Side-chain swaps in a nanobody against a putative antibiotic biosynthesis monooxygenase

The target was a putative antibiotic biosynthesis monooxygenase from bacteria.

Target sequence: MIVMIVVRITLNVRAEKQMELLQTLLSLIEPVKKEKGCKSYAIFCDIKDKNSFCIMEEWTTQKDLNRHLKSLRFGVLLGTKPLLQKPPIVRIHTKAGVQGMAAVEEARAQGGE

Starting nanobody sequence: DVQLVESGGGLVQAGGSLGLSCAASGTISLILAMGWYRQAPGKQREMVATSFIGGYTEYADSAKGRFTISRDNAKNTVYLQMNSLKPEDTAVYYCNYLVLLADRTAKEYWGQGTQVTVSS

A model of the two together, with the target as the first chain:
Amino acid sequence: MIVMIVVRITLNVRAEKQMELLQTLLSLIEPVKKEKGCKSYAIFCDIKDKNSFCIMEEWTTQKDLNRHLKSLRFGVLLGTKPLLQKPPIVRIHTKAGVQGMAAVEEARAQGGE
Amino acid sequence: DVQLVESGGGLVQAGGSLGLSCAASGTISLILAMGWYRQAPGKQREMVATSFIGGYTEYADSAKGRFTISRDNAKNTVYLQMNSLKPEDTAVYYCNYLVLLADRTAKEYWGQGTQVTVSS
Repeated sequence: MIVMIVVRITLNVRAEKQMELLQTLLSLIEPVKKEKGCKSYAIFCDIKDKNSFCIMEEWTTQKDLNRHLKSLRFGVLLGTKPLLQKPPIVRIHTKAGVQGMAAVEEARAQGGE
Repeated sequence: DVQLVESGGGLVQAGGSLGLSCAASGTISLILAMGWYRQAPGKQREMVATSFIGGYTEYADSAKGRFTISRDNAKNTVYLQMNSLKPEDTAVYYCNYLVLLADRTAKEYWGQGTQVTVSS
């Protein structure tokens, strides 16, 4: 049975930075889709709040997700923090439960081992 | 296409300082990230410092407090100021750019590397 991991990332952009955030996120779609273990990568905008974006990701294994979380491309996503009204909200759903931004920070601090 | 030119490597005594630079040329729409990686003999290449488009920076634990990454967007150039150098900093240093090209694809580019040697 294949374990699927779902990542939801919520980004609330400052109104004057909406286009800059959108251009940055669009640049990530094809590269992330090509990463090993990426089942899907999609970007959504709230119909009622044009400053609210959501990224939905699906990954086959924890190992593949961890590689993604350490990647330069995920760092670009984190680099959008100055464009946001508040810090990004990350939810990682696995069989074991739900993790947040702390799991991202721990993965990136561990290095390549 | 994009080309990277690194400079500033060399031999320094332990405790000394060294500045690296890496300039990008070619057709560039936007630079999403600029960074420095290093590889010592017998070890895997590791990130040293990265500067992201929004001004966010990350440093390896081994570099925090000693190394400073900076960028000049007008010149498409990234710098690494390395202070309080130790023999374990000896490695080939590579610059790495993540670039958004005119066709809206994002591509990584690597420099050829510059040797940094820190003598005890």

All structures and binding changes described here were predicted by a computational model, and none was measured.

Round 1 made the swap A33H in the nanobody's CDR1, and the variant was predicted to bind more weakly than the starting design. Ala33 had only grazed the target's Leu72, and the histidine version could not be placed reliably. There may have been too little room for a ring. The starting design remained the template, meaning the best design so far, on which each new swap was made and against which it was judged.

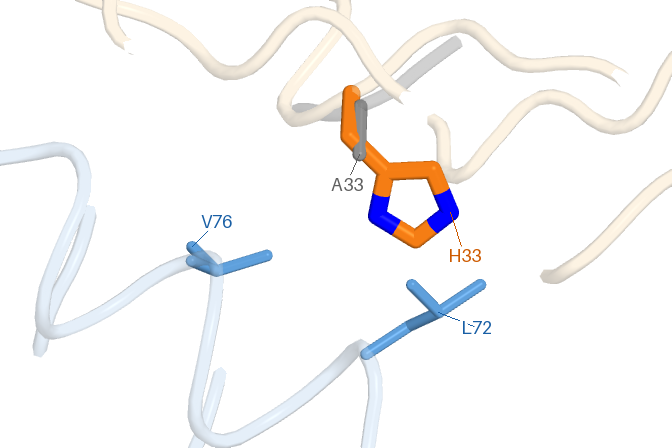
A33H beside target Leu72 and Val76, with the old side chain in gray, the new one in orange and target residues in blue. In every panel, a dashed line is a polar contact in that particular model; the text counts only contacts that most of the models share.

Round 2 tried L32I, also in CDR1, and the predicted effect was negative. Leu32 had rested against the target's Val76, whereas the isoleucine variant gave no dependable structure. Both side chains are hydrophobic and equal in size, so branching closer to the backbone may have spoiled the fit. Leu32 stayed.

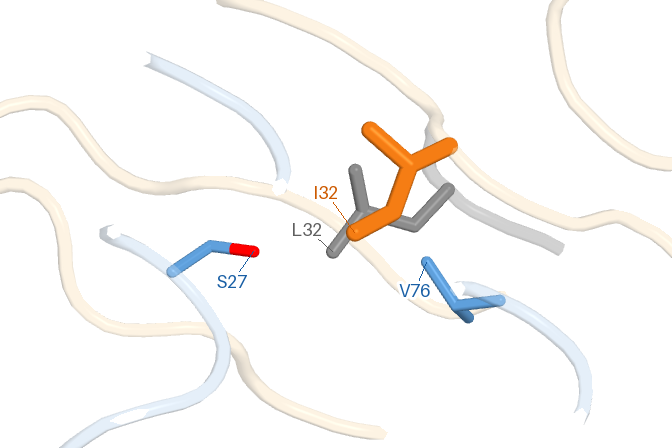
L32I with target Ser27 and Val76.

In round 3, A33E was predicted to weaken binding. Alanine's light touch on target Leu72 gave way to an uncertain arrangement, so no new contacts could be read. Histidine and glutamate differ in chemistry but are both larger and more polar than alanine, which suggested that this spot suited a small, nonpolar residue. The template kept Ala33.

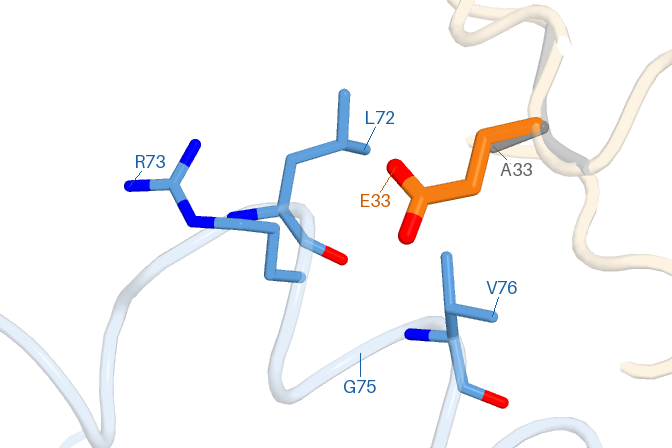
A33E laid onto the earlier design's pose, with target Leu72, Arg73, Gly75 and Val76.

Round 4 introduced Y56W in CDR2, and this design was predicted to bind more tightly. Tyr56 had lain against the target's Leu78 and Gly79, while tryptophan covered Gly79 and Pro82. Elsewhere, the nanobody's Leu100 gained contact with target Pro31. Glycine leaves a helix surface open, and the broad indole ring plausibly covered that surface more fully. Y56W entered the template.

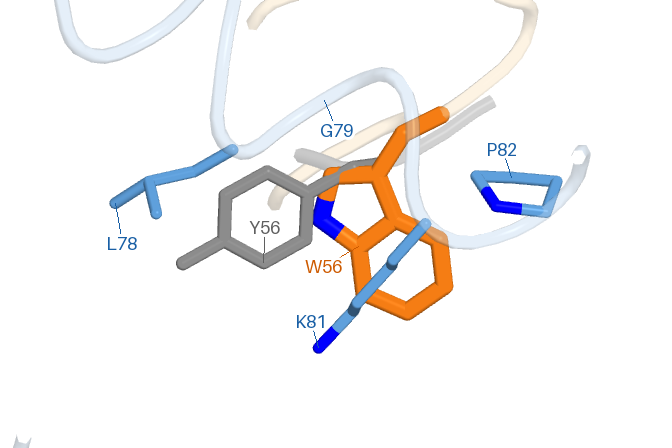
Y56W with target Leu78, Gly79, Lys81 and Pro82.

Round 5 tested G54F in the same loop, with a positive predicted effect. Gly54 had barely reached the target's Glu20, Gly79, Pro82 and Leu83. Phenylalanine settled among target Glu20, Thr24, Thr80, Pro82 and Leu83, apparently filling a space between two helical stretches. The nanobody's Trp56 also picked up target Leu78, although its CDR3 residues Leu100, Arg104 and Thr105 let go of target Pro31, Glu30 and Lys34, respectively. The new packing seemed to outweigh those losses, and the template became G54F+Y56W.

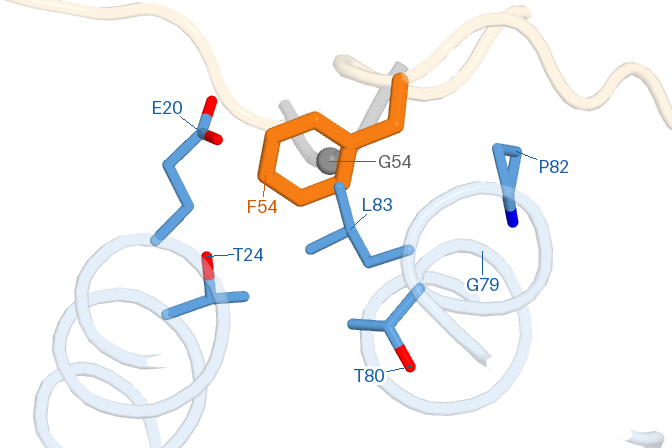
G54F among target Glu20, Thr24, Gly79, Thr80, Pro82 and Leu83.

With F52L, another CDR2 swap, round 6 gave a design predicted to bind much more weakly. Phe52 had spanned the target's Leu72, Gly75, Val76 and Gly79, along one face of a helix. The leucine variant had no trustworthy placement, hinting that hydrophobic character alone could not stand in for a flat ring. The swap was discarded.

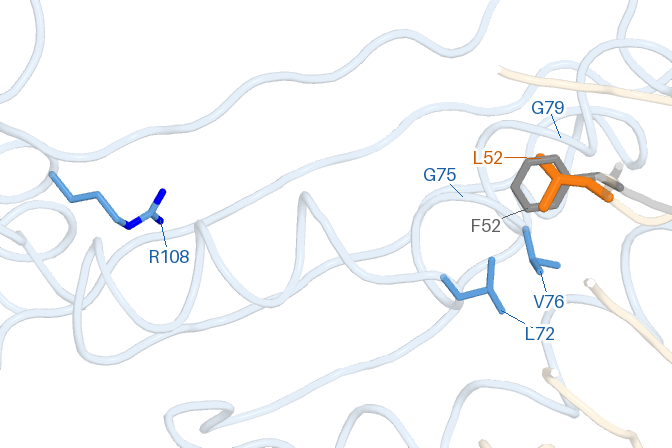
F52L with target Leu72, Gly75, Val76, Gly79 and Arg108.

Round 7 made F52K, and the predicted effect was strongly negative. The model could not settle on a structure for this complex. Lysine would have brought a flexible, positively charged chain to the nonpolar patch that the ring had covered, close to the target's Arg108, and either mismatch could have contributed. The template was unchanged.

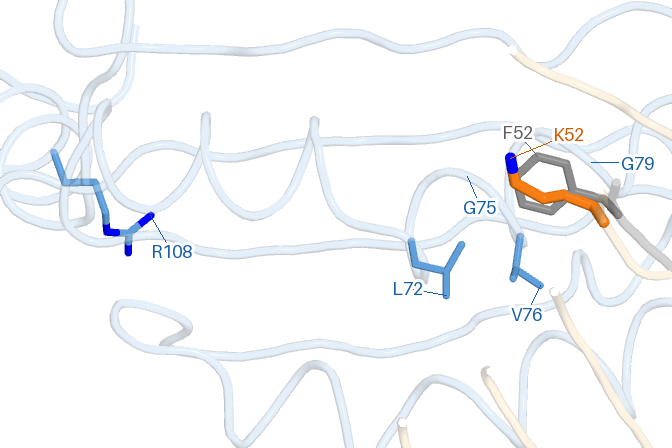
F52K with target Leu72, Gly75, Val76, Gly79 and Arg108.

The round 8 variant, F52I, was predicted to bind more weakly. Isoleucine still met the target's Gly75, Val76 and Gly79, but not Leu72. The nanobody's Leu32 and Glu108 also lost their packing against target Val76 and Leu72, respectively. In its framework, Tyr37 gained hydrogen bonds to the backbone of target Lys70 and Leu72, and Glu46 touched target Gly111. These additions apparently did not make up for the ring, and the swap was dropped.

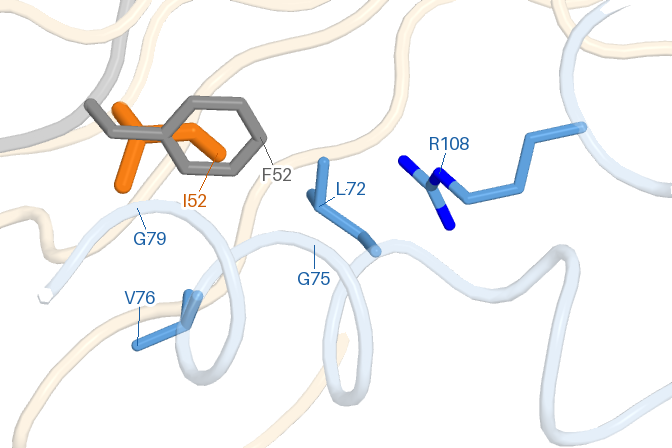
F52I with target Leu72, Gly75, Val76, Gly79 and Arg108.

Round 9 tried F52G, for which much weaker binding was predicted. Without a side chain, position 52 had no lasting contact with the target. The nanobody's Glu46, Thr50 and Trp56 reached target Gly111, Leu72 and Gly75, respectively, while its Leu32, Trp56 and Glu108 came away from target Val76, Leu78 and Leu72. The interface seemed to shift around the gap without compensating for it, so Phe52 stayed.

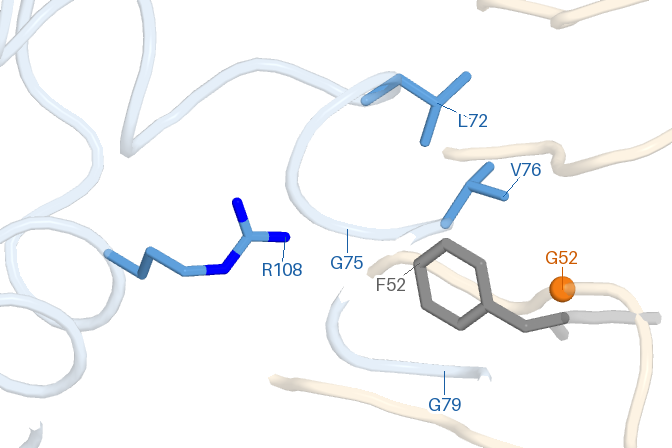
F52G with target Leu72, Gly75, Val76, Gly79 and Arg108.

Round 10 moved to CDR3 with E108S, and the predicted effect was negative. The nanobody's Glu108 had leaned on target Leu72 and formed a salt bridge with target Arg73. Serine, short and uncharged, maintained neither, which probably accounted for the result. In CDR2, Trp56 gained target Gly75 while Phe52 lost target Gly79. The template retained its glutamate.

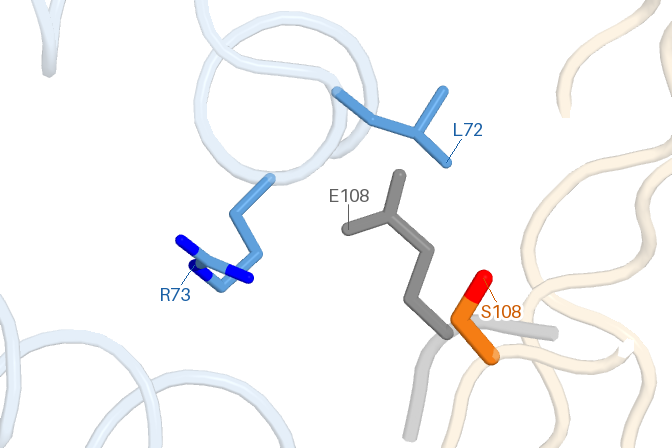
E108S beside target Leu72 and Arg73.

In round 11, the CDR2 swap E58G was predicted to make the nanobody bind far more weakly. Glu58 had formed a salt bridge with the target's Arg108, and the glycine variant could not be positioned with any certainty. Loss of the charge pair was a likely cause, although glycine may also have loosened the backbone. Glu58 was kept.

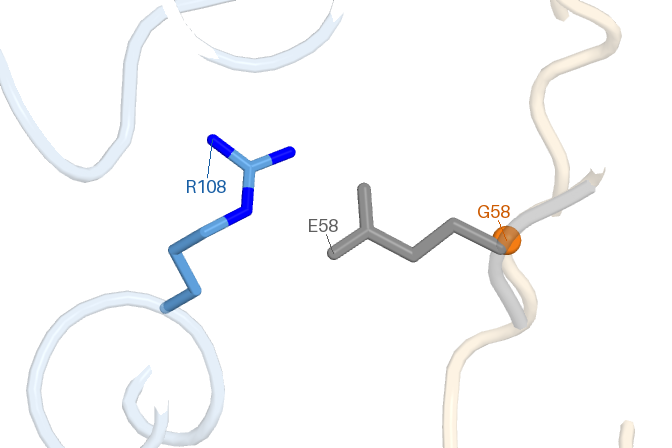
E58G beside target Arg108.

Round 12 placed T105D in CDR3, with a large negative predicted effect. Thr105 had only brushed the target's Ser27, Glu30 and Pro31, whereas aspartate formed a salt bridge with target Lys34. That contact did not explain the outcome. Repulsion from nearby Glu30 on the target was one possibility, since a new charge feels all its neighbors as well as its partner. The template kept Thr105.

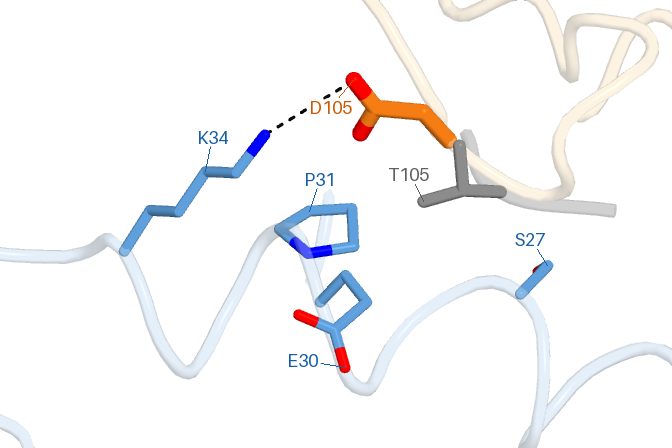
T105D with target Ser27, Glu30, Pro31 and Lys34.

Round 13 returned to CDR2 with F54E, and the variant was predicted to bind much more weakly. Phe54 had nestled among target Glu20, Thr24, Thr80, Pro82 and Leu83, but no reliable arrangement emerged with glutamate. A carboxylate is costly to bury, and here it would probably also have been repelled by the target's Glu20. The swap was set aside.

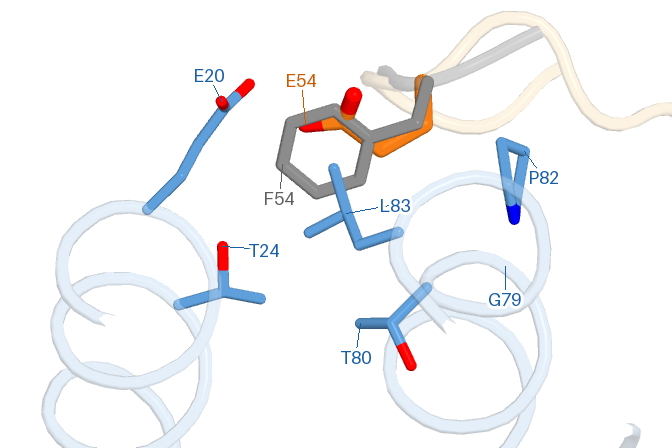
F54E among target Glu20, Thr24, Gly79, Thr80, Pro82 and Leu83.

Round 14 tested N96L at the base of CDR3, and predicted binding was essentially unchanged. Leucine packed against the target's Leu72, which asparagine had only skimmed, but the nanobody's Leu98 lost contact with target Arg73. The gain and the loss may have cancelled out. Asn96 remained in the template.

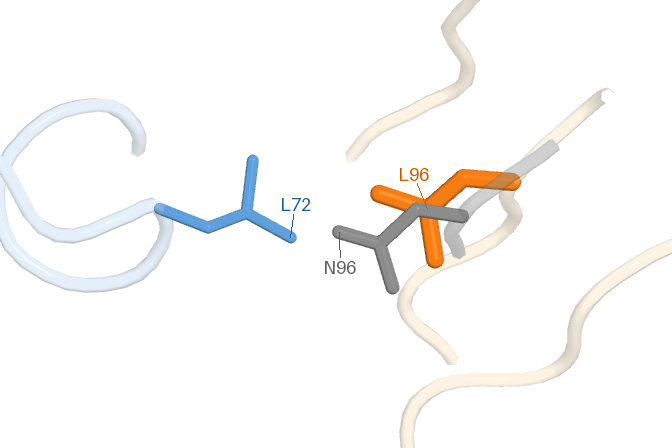
N96L beside target Leu72.

For F54V in round 15, the predicted effect was negative. Valine held on to the target's Glu20, Thr80 and Leu83 but no longer reached Thr24 or Pro82. The nanobody's Leu32 and Trp56 also lost target Val76 and Leu78, respectively, although the CDR3 contacts given up in round 5 returned. A small hydrophobic side chain seemed to fill this space only partly, and Phe54 stayed.

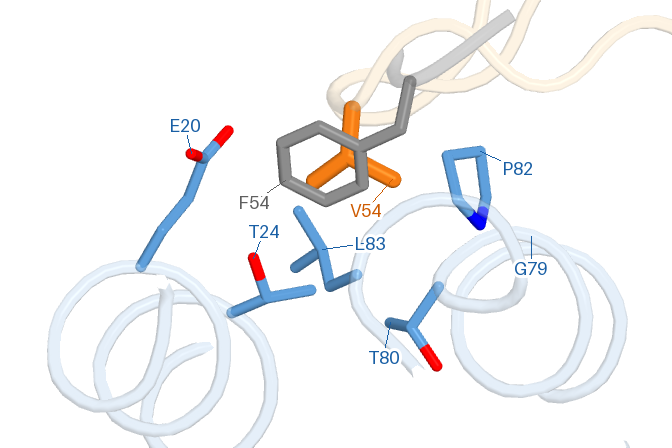
F54V among target Glu20, Thr24, Gly79, Thr80, Pro82 and Leu83.

Round 16 made F52Y, and the design was predicted to bind more tightly. Tyrosine kept a ring over the target's Gly75, Val76 and Gly79, gave up Leu72, and added a hydrogen bond to target Arg108. Isoleucine had packed against the same residues with the opposite outcome, so the advantage probably lay in keeping the aromatic shape while adding a hydroxyl within reach of a polar partner. The template became F52Y+G54F+Y56W.

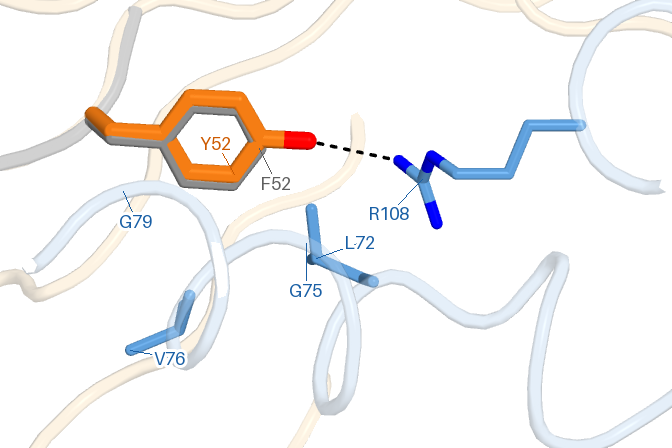
F52Y with target Leu72, Gly75, Val76, Gly79 and Arg108.

Round 17 tried W56F, and weaker binding was predicted. In this template Trp56 lay across the target's Leu78, Gly79 and Lys81. Phenylalanine touched Gly79 and Pro82 instead, and the nanobody's Phe54 lost contact with target Glu20. As in round 4, a single ring appeared to cover this surface less well than the larger indole. Trp56 was retained.

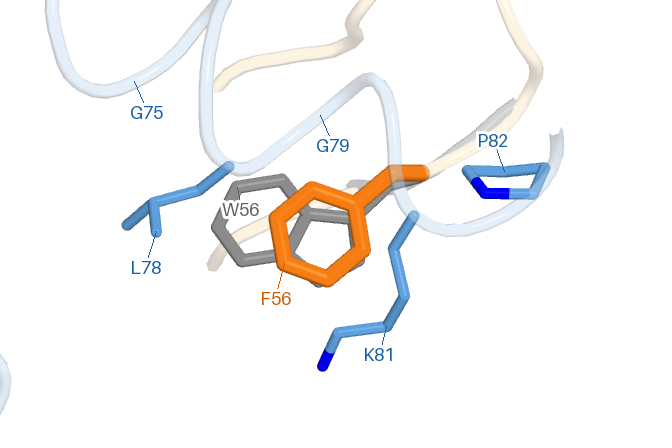
W56F with target Gly75, Leu78, Gly79, Lys81 and Pro82.

The best design overall was F52Y+G54F+Y56W, with all its swaps in CDR2. It was predicted to bind much more tightly than the starting nanobody, and its interface was modelled with confidence.

Final nanobody sequence: DVQLVESGGGLVQAGGSLGLSCAASGTISLILAMGWYRQAPGKQREMVATSYIFGWTEYADSAKGRFTISRDNAKNTVYLQMNSLKPEDTAVYYCNYLVLLADRTAKEYWGQGTQVTVSS

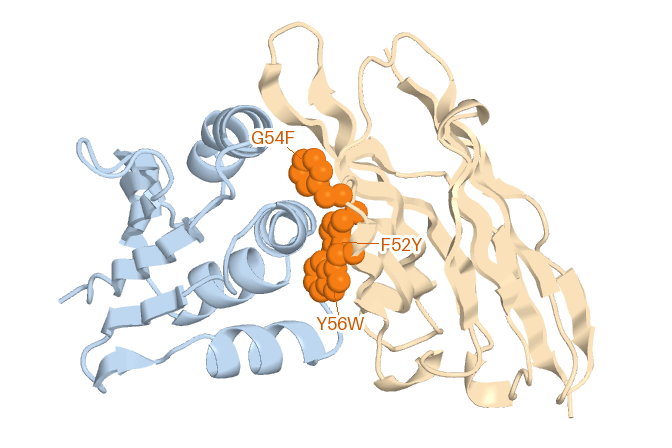
The whole final complex, with the target in pale blue, the nanobody in pale orange and the side chains of F52Y+G54F+Y56W as orange spheres.

Against this target, the predictions favored aromatic CDR2 side chains over the helical surface running from target Gly75 to Leu83. Nanobody position 52 did best as tyrosine, with its ring on the helix and a hydrogen bond to target Arg108. Position 54 did best as phenylalanine, reaching across to target Glu20 and Thr24, and position 56 as the broad tryptophan. The predictions also favored keeping the nanobody's Glu58 and Glu108, paired with the target's Arg108 and Arg73, respectively, along with leucine at 32 and a small alanine at 33 against target Val76 and Leu72.

Other contacts completed the final model. The nanobody's Leu98 lay against target Leu72, Arg73 and Val76, and its Thr105 against target Glu30, while its Arg45 and Ala106 made backbone hydrogen bonds with target Gly112 and Ser27, respectively. Of these positions only 105 was varied, so the preferences of the others remained unknown.

The predictions argued against removing or shrinking the CDR2 rings, breaking either salt bridge, putting isoleucine at 32 or larger polar residues at 33, and introducing lysine at 52 or an acid at 54 or 105. New contacts alone did not ensure tighter predicted binding, and every predicted gain came from adding or extending an aromatic side chain in CDR2.